The site addressed here on ClpS, the ATP-dependent Clp protease adapter protein from Pseudomonadota, posed a problem of mixed chemistry. Its strands and loops presented hydrophobic side chains among polar groups and charges of both signs, so a binder had to cover the former while compensating the latter for any water it displaced. The binder was a nanobody (VHH) of 118 residues.

Target sequence: MADRPGDDDGDAGVKLDTKPKTKRPPLYKVMILNDDYTPMEFVVHVLERFFGLSHAQAFEIMLTVHKKGLAVVGVFSFEVAETKVTQVMDFARRHQHPLQCTMEKE

Starting nanobody: QVQLQESGGGLVQAGGSLRLSCTTSGFTFSSALMSWFRQAPGEEREFVGRILVRDGSLRYADSVKGRFTISRDNAKNTFYLQMNSLKTEDTAVYYCAAISLKTLEQYWGQGTQVTVSS

Backbone model:
């Protein structure tokens, strides 16, 4: 996995002490994309199963996907995000749905 | 500032072909979801197809599958719609749209008219 240290932008703020700012590993947003063929219930199920969302949260995200064309469904480390994308894509394919999932660095 | 400019529309005979272009600037093209939509008079705007630019993943509406092809040229920040075997039902204003995956903002072009005569 590539090491991505670019999230510490040198923001020293107004502070004069030498304590470093807390470094955070790069995070990746995982997104699902709209299509006209994947049933809404399947999208909600995917969100509940793979992202641990409540039914209400999953339904709201499904509506966002429908209205906006995509939605962020979670933010994770690189390896977790990659695993989530693979799991969703494999699950959708096995159920013969074209649901698409992708990730982008935050 | 973000700009999307469609071109390539016009009048064409049924069975013919046209290629639409969407030239973009002001956002990171490689991190975009690019889409074509169309709207006929008196109808709602209809999804035509899309590409996830980074990996080339494609989706098309059923009404255009097998006849329309989406592509892009990353060096030119340009997004294309090749329309073959055109039908009178394809007559519409065609819109280029972009969603930046970095900002999640959505942008629209002004549209280009495609008219298919029989």
């Amino acid at each position: 996995m590539a090491d991505r240290p670019g999230d510490d932008d040198g923001d020293a703020g107004v502070k004069l002490d030498t304590k470093p700012k807390t470094k955070r590993p790069p995070l990746y947003k995982v997104m699902i994309l709209n299509d006209d063929y994947t049933p809404m219930e399947f999208v909600v199920h995917v969100l509940e199963r793979f992202f641990g969302l409540s039914h209400a949260q999953a339904f709201e995200i499904m509506l966002t996907v429908h209205k906006k064309g995509l939605a962020v469904v979670g933010v994770f480390s690189f390896e977790v995000a990659e695993t989530k994308v693979t799991q969703v894509m494999d699950f959708a394919r096995r159920h013969q749905h074209p649901l698409q999932c992708t990730m982008e660095k935050e | 500032q973000v700009q999307l400019q469609e071109s390539g529309g016009g009048l064409v005979q049924a069975g013919g072909s046209l290629r639409l272009s969407c030239t973009t600037s002001g956002f990171t093209f490689s991190s975009a979801l690019m889409s074509w939509f169309r709207q006929a008079p008196g109808e709602e705007r209809e999804f035509v197809g899309r590409i996830l630019v980074r990996d080339g993943s494609l989706r098309y509406a059923d009404s255009v599958k097998g006849r329309f092809t989406i592509s892009r040229d990353n060096a030119k920040n340009t997004f294309y719609l090749q329309m073959n075997s055109l039908k009178t039902e394809d007559t519409a204003v065609y819109y280029c749209a972009a969603i930046s995956l970095k900002t999640l903002e959505q942008y629209w072009g002004q549209g280009t008219q495609v008219t298919v005569s029989s």

Each trial made one or more replacements in the working design, the best found up to that point. Residues were numbered sequentially along each chain, not by an antibody convention. All structures and binding outcomes were computational estimates, and none was measured.

## Trial 1: L33W

L33W seemed to hurt predicted binding severely. The binder's Leu33, in CDR1, had rested against the target's Leu33, whereas the tryptophan variant could not be placed with confidence. The indole was perhaps too large for a space that suited leucine.

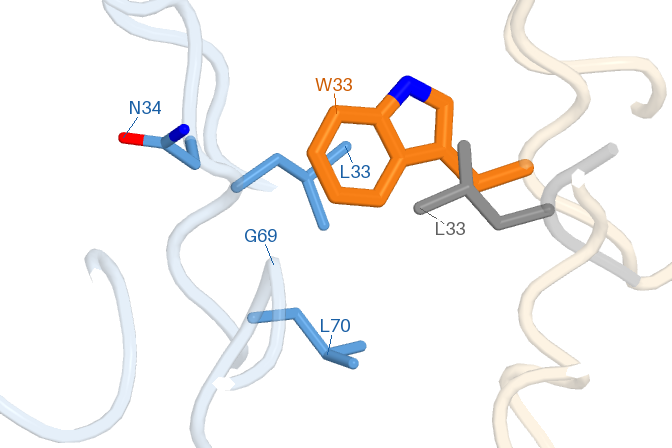
L33W near target Leu33, Asn34, Gly69 and Leu70, with the old side chain gray, the new one orange and target residues blue, as in all close-ups. These views use one predicted model apiece and draw its polar contacts as dashes; the discussion ignores those that don't recur across predictions.

## Trial 2: R50M/S57M/I99F

The modelled interaction between ClpS and the R50M/S57M/I99F variant suffered greatly. In CDR2, Arg50 had contacted target Leu33 and hydrogen-bonded to the Asn34 backbone, while Ser57 had bonded to target Gln100. Ile99, in CDR3, had lain against target Leu70. No reliable pose emerged. Loss of the polar groups or the bulk of phenylalanine could have been responsible, and the starting design was retained.

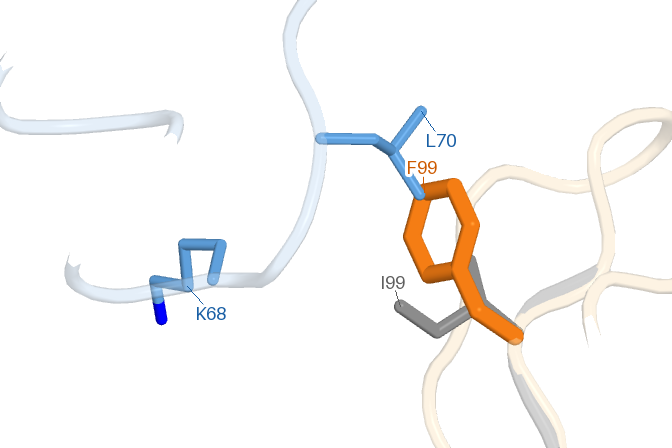
I99F near target Lys68 and Leu70, with the variant laid onto the earlier design's pose.

## Trial 3: R59S

Following R59S, the complex was predicted to be about equally stable. Arg59, in CDR2, had leaned on target Pro98 and hydrogen-bonded to its backbone, while serine made no persistent contact. Those interactions apparently brought little net benefit, and the working design stayed unchanged.

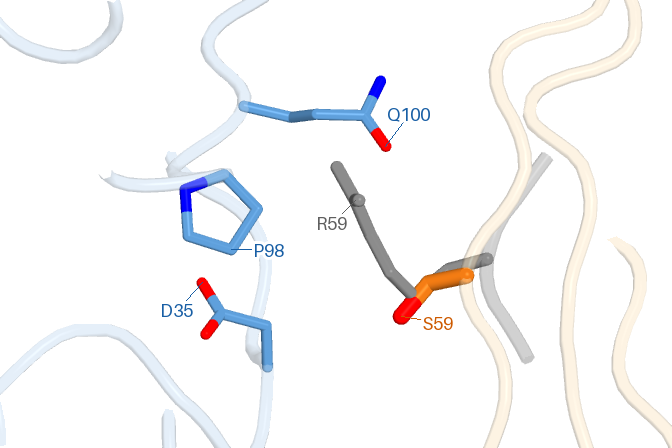
R59S beside target Asp35, Pro98 and Gln100.

## Trial 4: S31R

Against ClpS, the S31R variant was predicted to perform worse than the working design. Ser31, in CDR1, had hydrogen-bonded to target Glu104. Arginine could in principle have paired with that carboxylate, but the variant had no dependable binding geometry from which to explain the loss, and it was set aside.

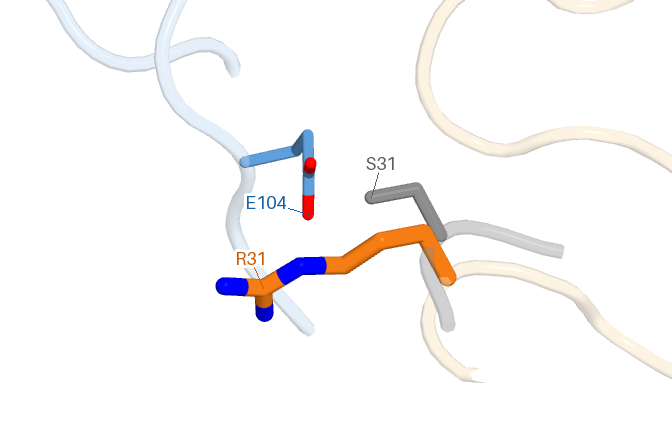
S31R beside target Glu104.

## Trial 5: D55E/S57N/K102R

D55E/S57N/K102R appeared to help predicted binding and was carried forward. In CDR2, Asp55 had lacked a consistent partner, but the longer Glu55 reached target Thr102 with a hydrogen bond. Asn57 kept the bond to target Gln100 and added packing against it. In CDR3, Arg102 preserved the backbone hydrogen bond to target Lys29 and also lay against Glu104. These gains presumably outweighed the loss of binder Arg50's contacts with target Leu33 and Asn34, although no single replacement could be credited.

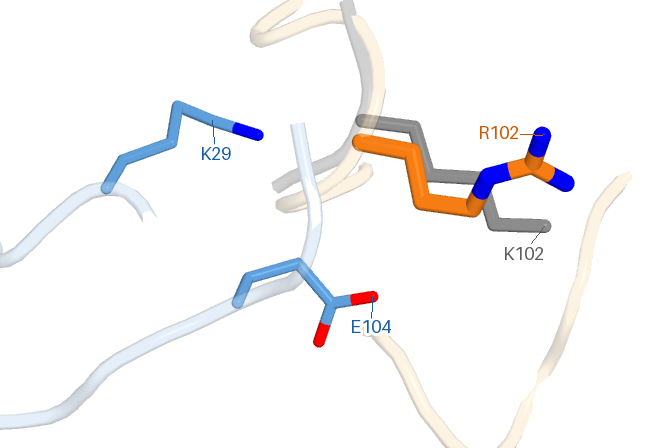
K102R with target Lys29 and Glu104.

## Trial 6: N57S

The computed interaction was essentially unaffected by the reversion N57S. Serine retained the hydrogen bond to target Gln100 and gave up only the packing. This suggested that the preceding gain had come from D55E, K102R or both. Asn57 remained in the working design.

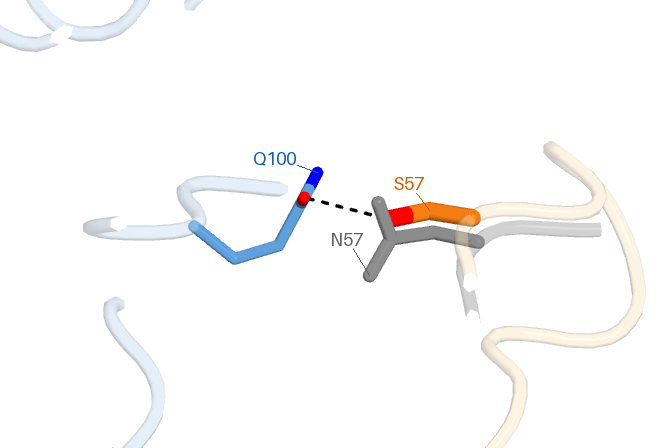
N57S beside target Gln100.

## Trial 7: Q106K

After Q106K, the complex was predicted to be more stable, and the replacement was kept. Neither glutamine nor lysine at this CDR3 position touched ClpS consistently, so direct contacts did not explain the gain. An effect on loop conformation or longer-range electrostatics was possible.

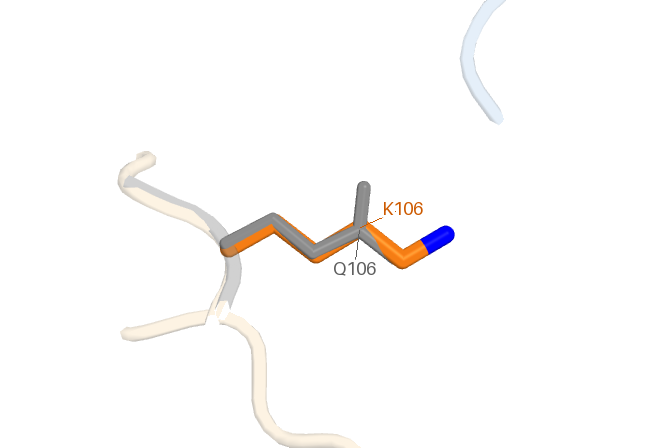
Q106K, with no target residue close enough to be drawn.

## Trial 8: S31R

Tried on the updated background, S31R outperformed the working design in the prediction and was adopted. Where serine had offered a hydrogen bond to target Glu104, arginine lay along that residue, formed a salt bridge with it and bonded to Thr102 and the Met103 backbone. Elsewhere in the binder, Arg54 lost its salt bridge to Glu104, and Arg50 recovered its bond to the target's Asn34 backbone. The contrast with trial 4 implied that the value of Arg31 depended on the intervening replacements.

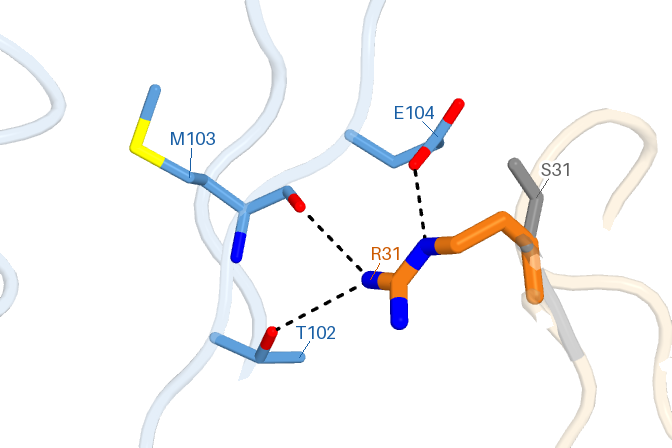
S31R with target Thr102, Met103 and Glu104.

## Trial 9: R31E/E55A/R59K

R31E/E55A/R59K seemed highly damaging to predicted binding and was discarded. The variant had no trustworthy pose. Glutamate at position 31 would probably have repelled target Glu104, and alanine could not reproduce the bond from Glu55 to target Thr102. Lysine replaced an Arg59 that by then lay against target Asn34 and Asp35 and formed a salt bridge with Asp36. The share of each change remained unresolved.

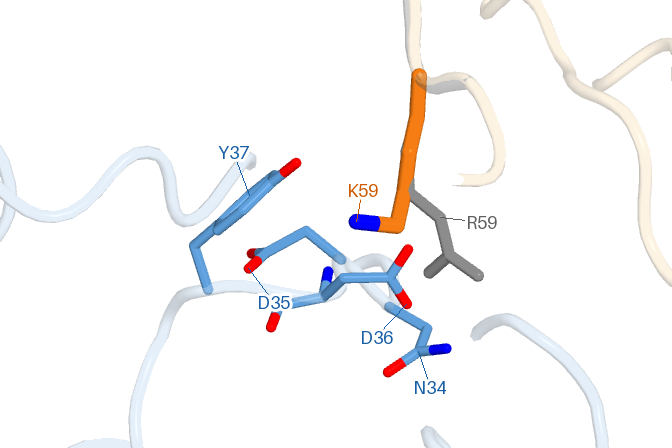
R59K near target Asn34, Asp35, Asp36 and Tyr37, with the variant superimposed on the earlier design's pose.

## Trial 10: N57I

The predicted interaction with ClpS suffered under N57I, which was not retained. Isoleucine still contacted target Gln100 but could not hydrogen-bond to it. Binder Arg31 also lost its bond to Thr102, and binder Leu52 its packing with target Leu33 and Gln100, although Arg59 gained contact with target Tyr37 and Pro98. Since serine and asparagine had performed alike, a small polar group seemed to suit this position better than a branched hydrocarbon.

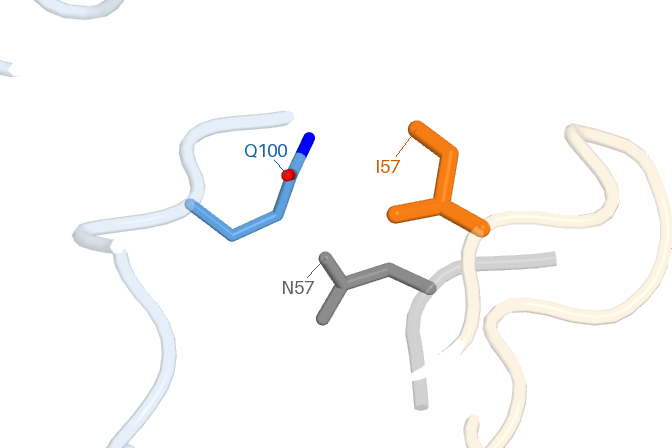
N57I beside target Gln100.

## Trial 11: L101T

Following L101T, the modelled complex was far less stable. Leu101, in CDR3, had packed against target Met31 and Glu104 while its backbone bonded to Lys29. Threonine kept the Lys29 and Met31 contacts and exchanged the Glu104 packing for a hydrogen bond. Binder Leu104 gained contact with target Val72, but Arg31 lost its bonds to target Thr102 and Met103, and Arg50 its bond to Asn34. Leucine's larger nonpolar surface probably helped seat the wider interface, and it stayed.

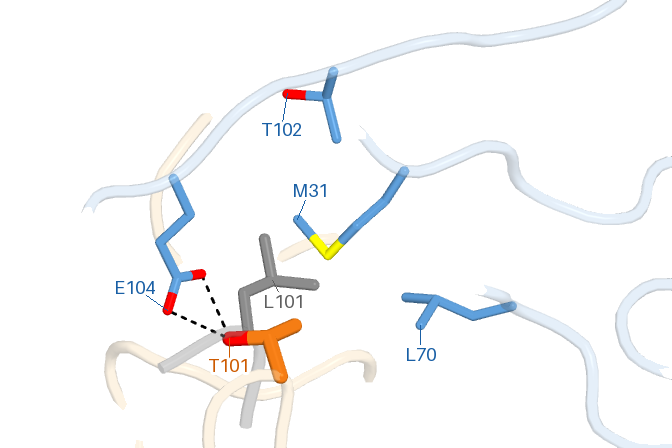
L101T among target Met31, Leu70, Thr102 and Glu104.

## Trial 12: N57S/I99L/L101K

The N57S/I99L/L101K variant was computed to perform far worse than the working design and was dropped. Its placement was too uncertain to assign contacts. Because N57S had earlier been neutral, suspicion fell on CDR3, where Leu99 altered the shape presented to target Leu70 and Lys101 brought a charge to a position that had covered target Met31.

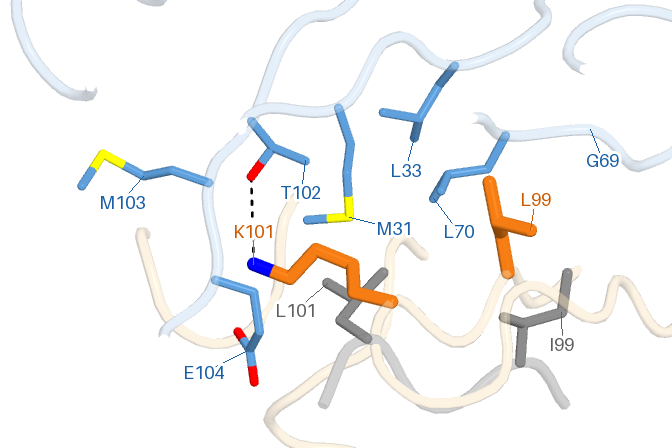
L101K and I99L with target residues including Met31, Leu33, Leu70 and Glu104.

## Trial 13: L104R

L104R appeared to weaken predicted binding sharply. Leu104, in CDR3, had rested against target Lys29, and the arginine variant yielded no convincing pose. Repulsion between neighbouring positive charges, together with lost nonpolar contact, was a plausible cause. Leucine was retained.

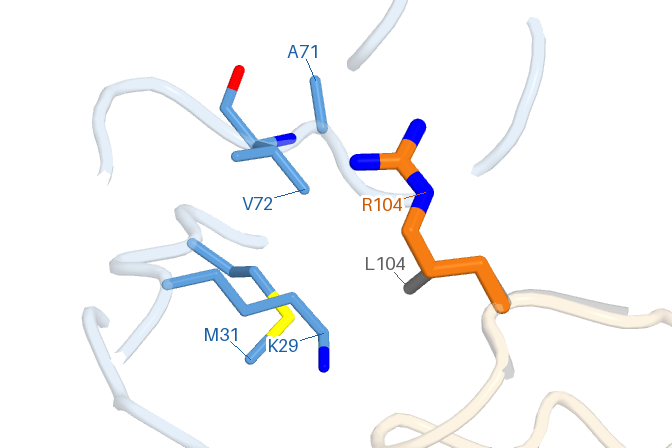
L104R near target Lys29, Met31, Ala71 and Val72, with the variant overlaid on the earlier design's pose.

## Trial 14: R59S

When R59S was tried again, the modelled interaction benefited, and serine entered the working design. The arginine's packing with target Asn34 and Asp35 and its salt bridge to Asp36 gave way to a marginal contact with Asp35, so the contacts alone did not explain the gain. The cost of ordering and desolvating arginine may have matched its contribution in trial 3 and exceeded it here.

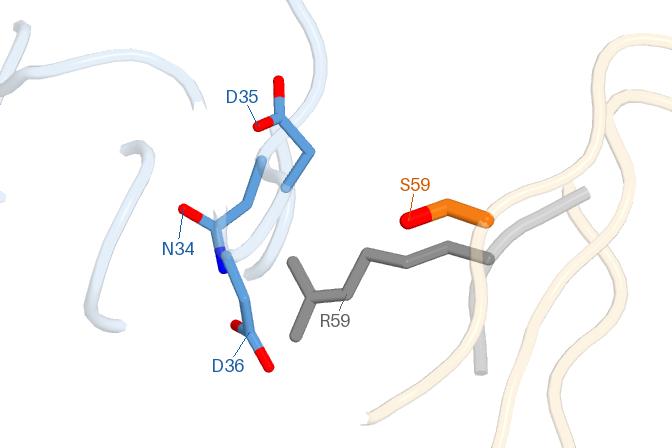
R59S beside target Asn34, Asp35 and Asp36.

## Trial 15: R50W/N57G/S59N

With R50W/N57G/S59N, the complex was expected to be much less stable, and the variant was rejected. Trp50 preserved arginine's contacts with target Leu33 and the Asn34 backbone and added packing against Gln100. Gly57, however, lost its hydrogen bond and only grazed Gln100, while Asn59 brushed target Tyr37 and Pro98 as well as Asp35. Tryptophan's bulk, the lost charge or a more flexible CDR2 could each have contributed.

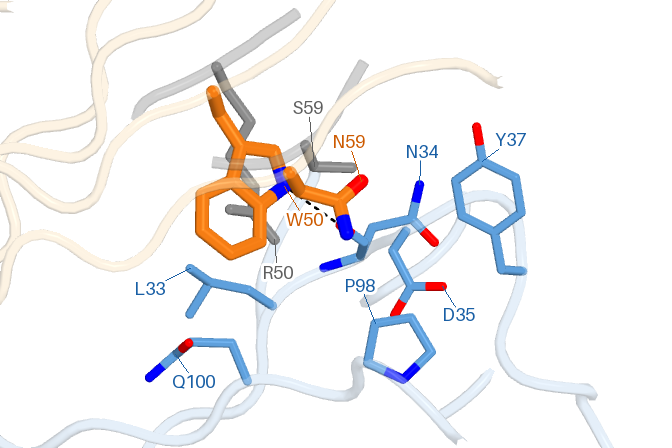
R50W and S59N with target Leu33, Asn34, Asp35, Tyr37, Pro98 and Gln100.

## Trial 16: R31S/E55N/N57S

Against ClpS, the R31S/E55N/N57S variant fell far below the working design in the prediction and was not kept. Ser31 offered only a hydrogen bond to target Glu104 in place of arginine's salt bridge, packing and bond to the Met103 backbone. Asn55 lost the bond to target Thr102 and scarcely reached Gln100, which Ser57 contacted without a hydrogen bond. Binder Arg54 regained its salt bridge to Glu104, apparently too little to offset the thinner polar network.

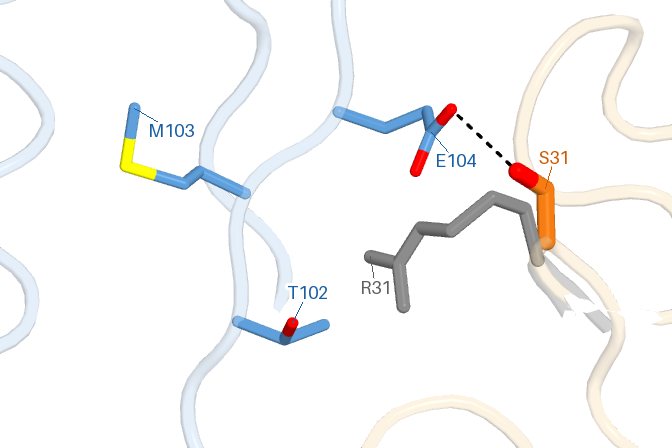
R31S with target Thr102, Met103 and Glu104.

## Trial 17: L58T

L58T seemed to hurt predicted binding, and leucine was kept. Neither residue at this CDR2 position made lasting contact with ClpS, and binder Tyr60 even gained a backbone hydrogen bond to target Tyr37. The contacts therefore left the decline unexplained.

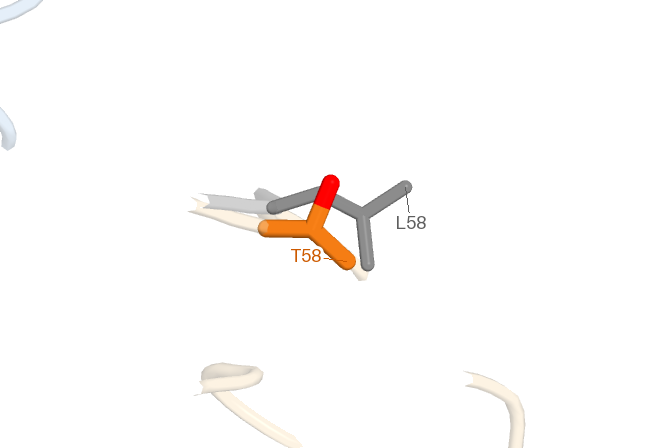
L58T, with no target residue near enough to be shown.

## The resulting design and the preferences of the site

The best design overall came from trial 14 and carried S31R/D55E/S57N/R59S/K102R/Q106K. It was predicted to bind far better than the starting nanobody, and its interface was modelled with confidence.

Final sequence: QVQLQESGGGLVQAGGSLRLSCTTSGFTFSRALMSWFRQAPGEEREFVGRILVREGNLSYADSVKGRFTISRDNAKNTFYLQMNSLKTEDTAVYYCAAISLRTLEKYWGQGTQVTVSS

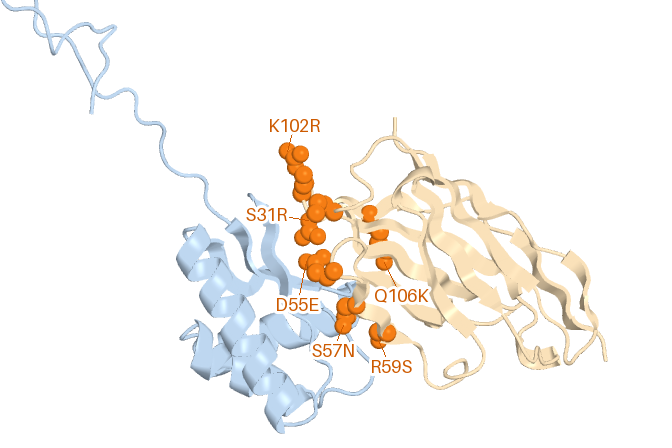
The whole final complex, with ClpS pale blue, the nanobody pale orange and side chains that differ from the start as orange spheres.

The predictions favored aliphatic side chains over the nonpolar parts of the site. Binder Leu33 and Leu52 met target Leu33, Ile99 met target Leu70, Leu101 covered target Met31, and Leu104 rested on target Lys29. Around these they favored polar groups with sufficient reach: Arg31 for target Glu104 and the Met103 backbone, though only on the later background, and Glu55 and Arg102, introduced together, for target Thr102 and Glu104. Asparagine or serine at position 57 served target Gln100. Hydrogen bonds from Arg50 to the target's Asn34 backbone, from framework Asp62 to target Tyr37, and between the CDR3 backbone and target Lys29 completed the interface. Binder Ser59 and Lys106 were also preferred, despite little or no direct contact.

The predictions disfavored tryptophan at binder position 33, isoleucine at 57, threonine at 58 or 101, and arginine at 104, as well as combinations that removed Arg31 and Glu55 together. Overall, they favored preserving the aliphatic contacts, extending the polar network toward the target strand from Thr102 to Glu104, and reassessing a replacement once the rest of the binder had changed.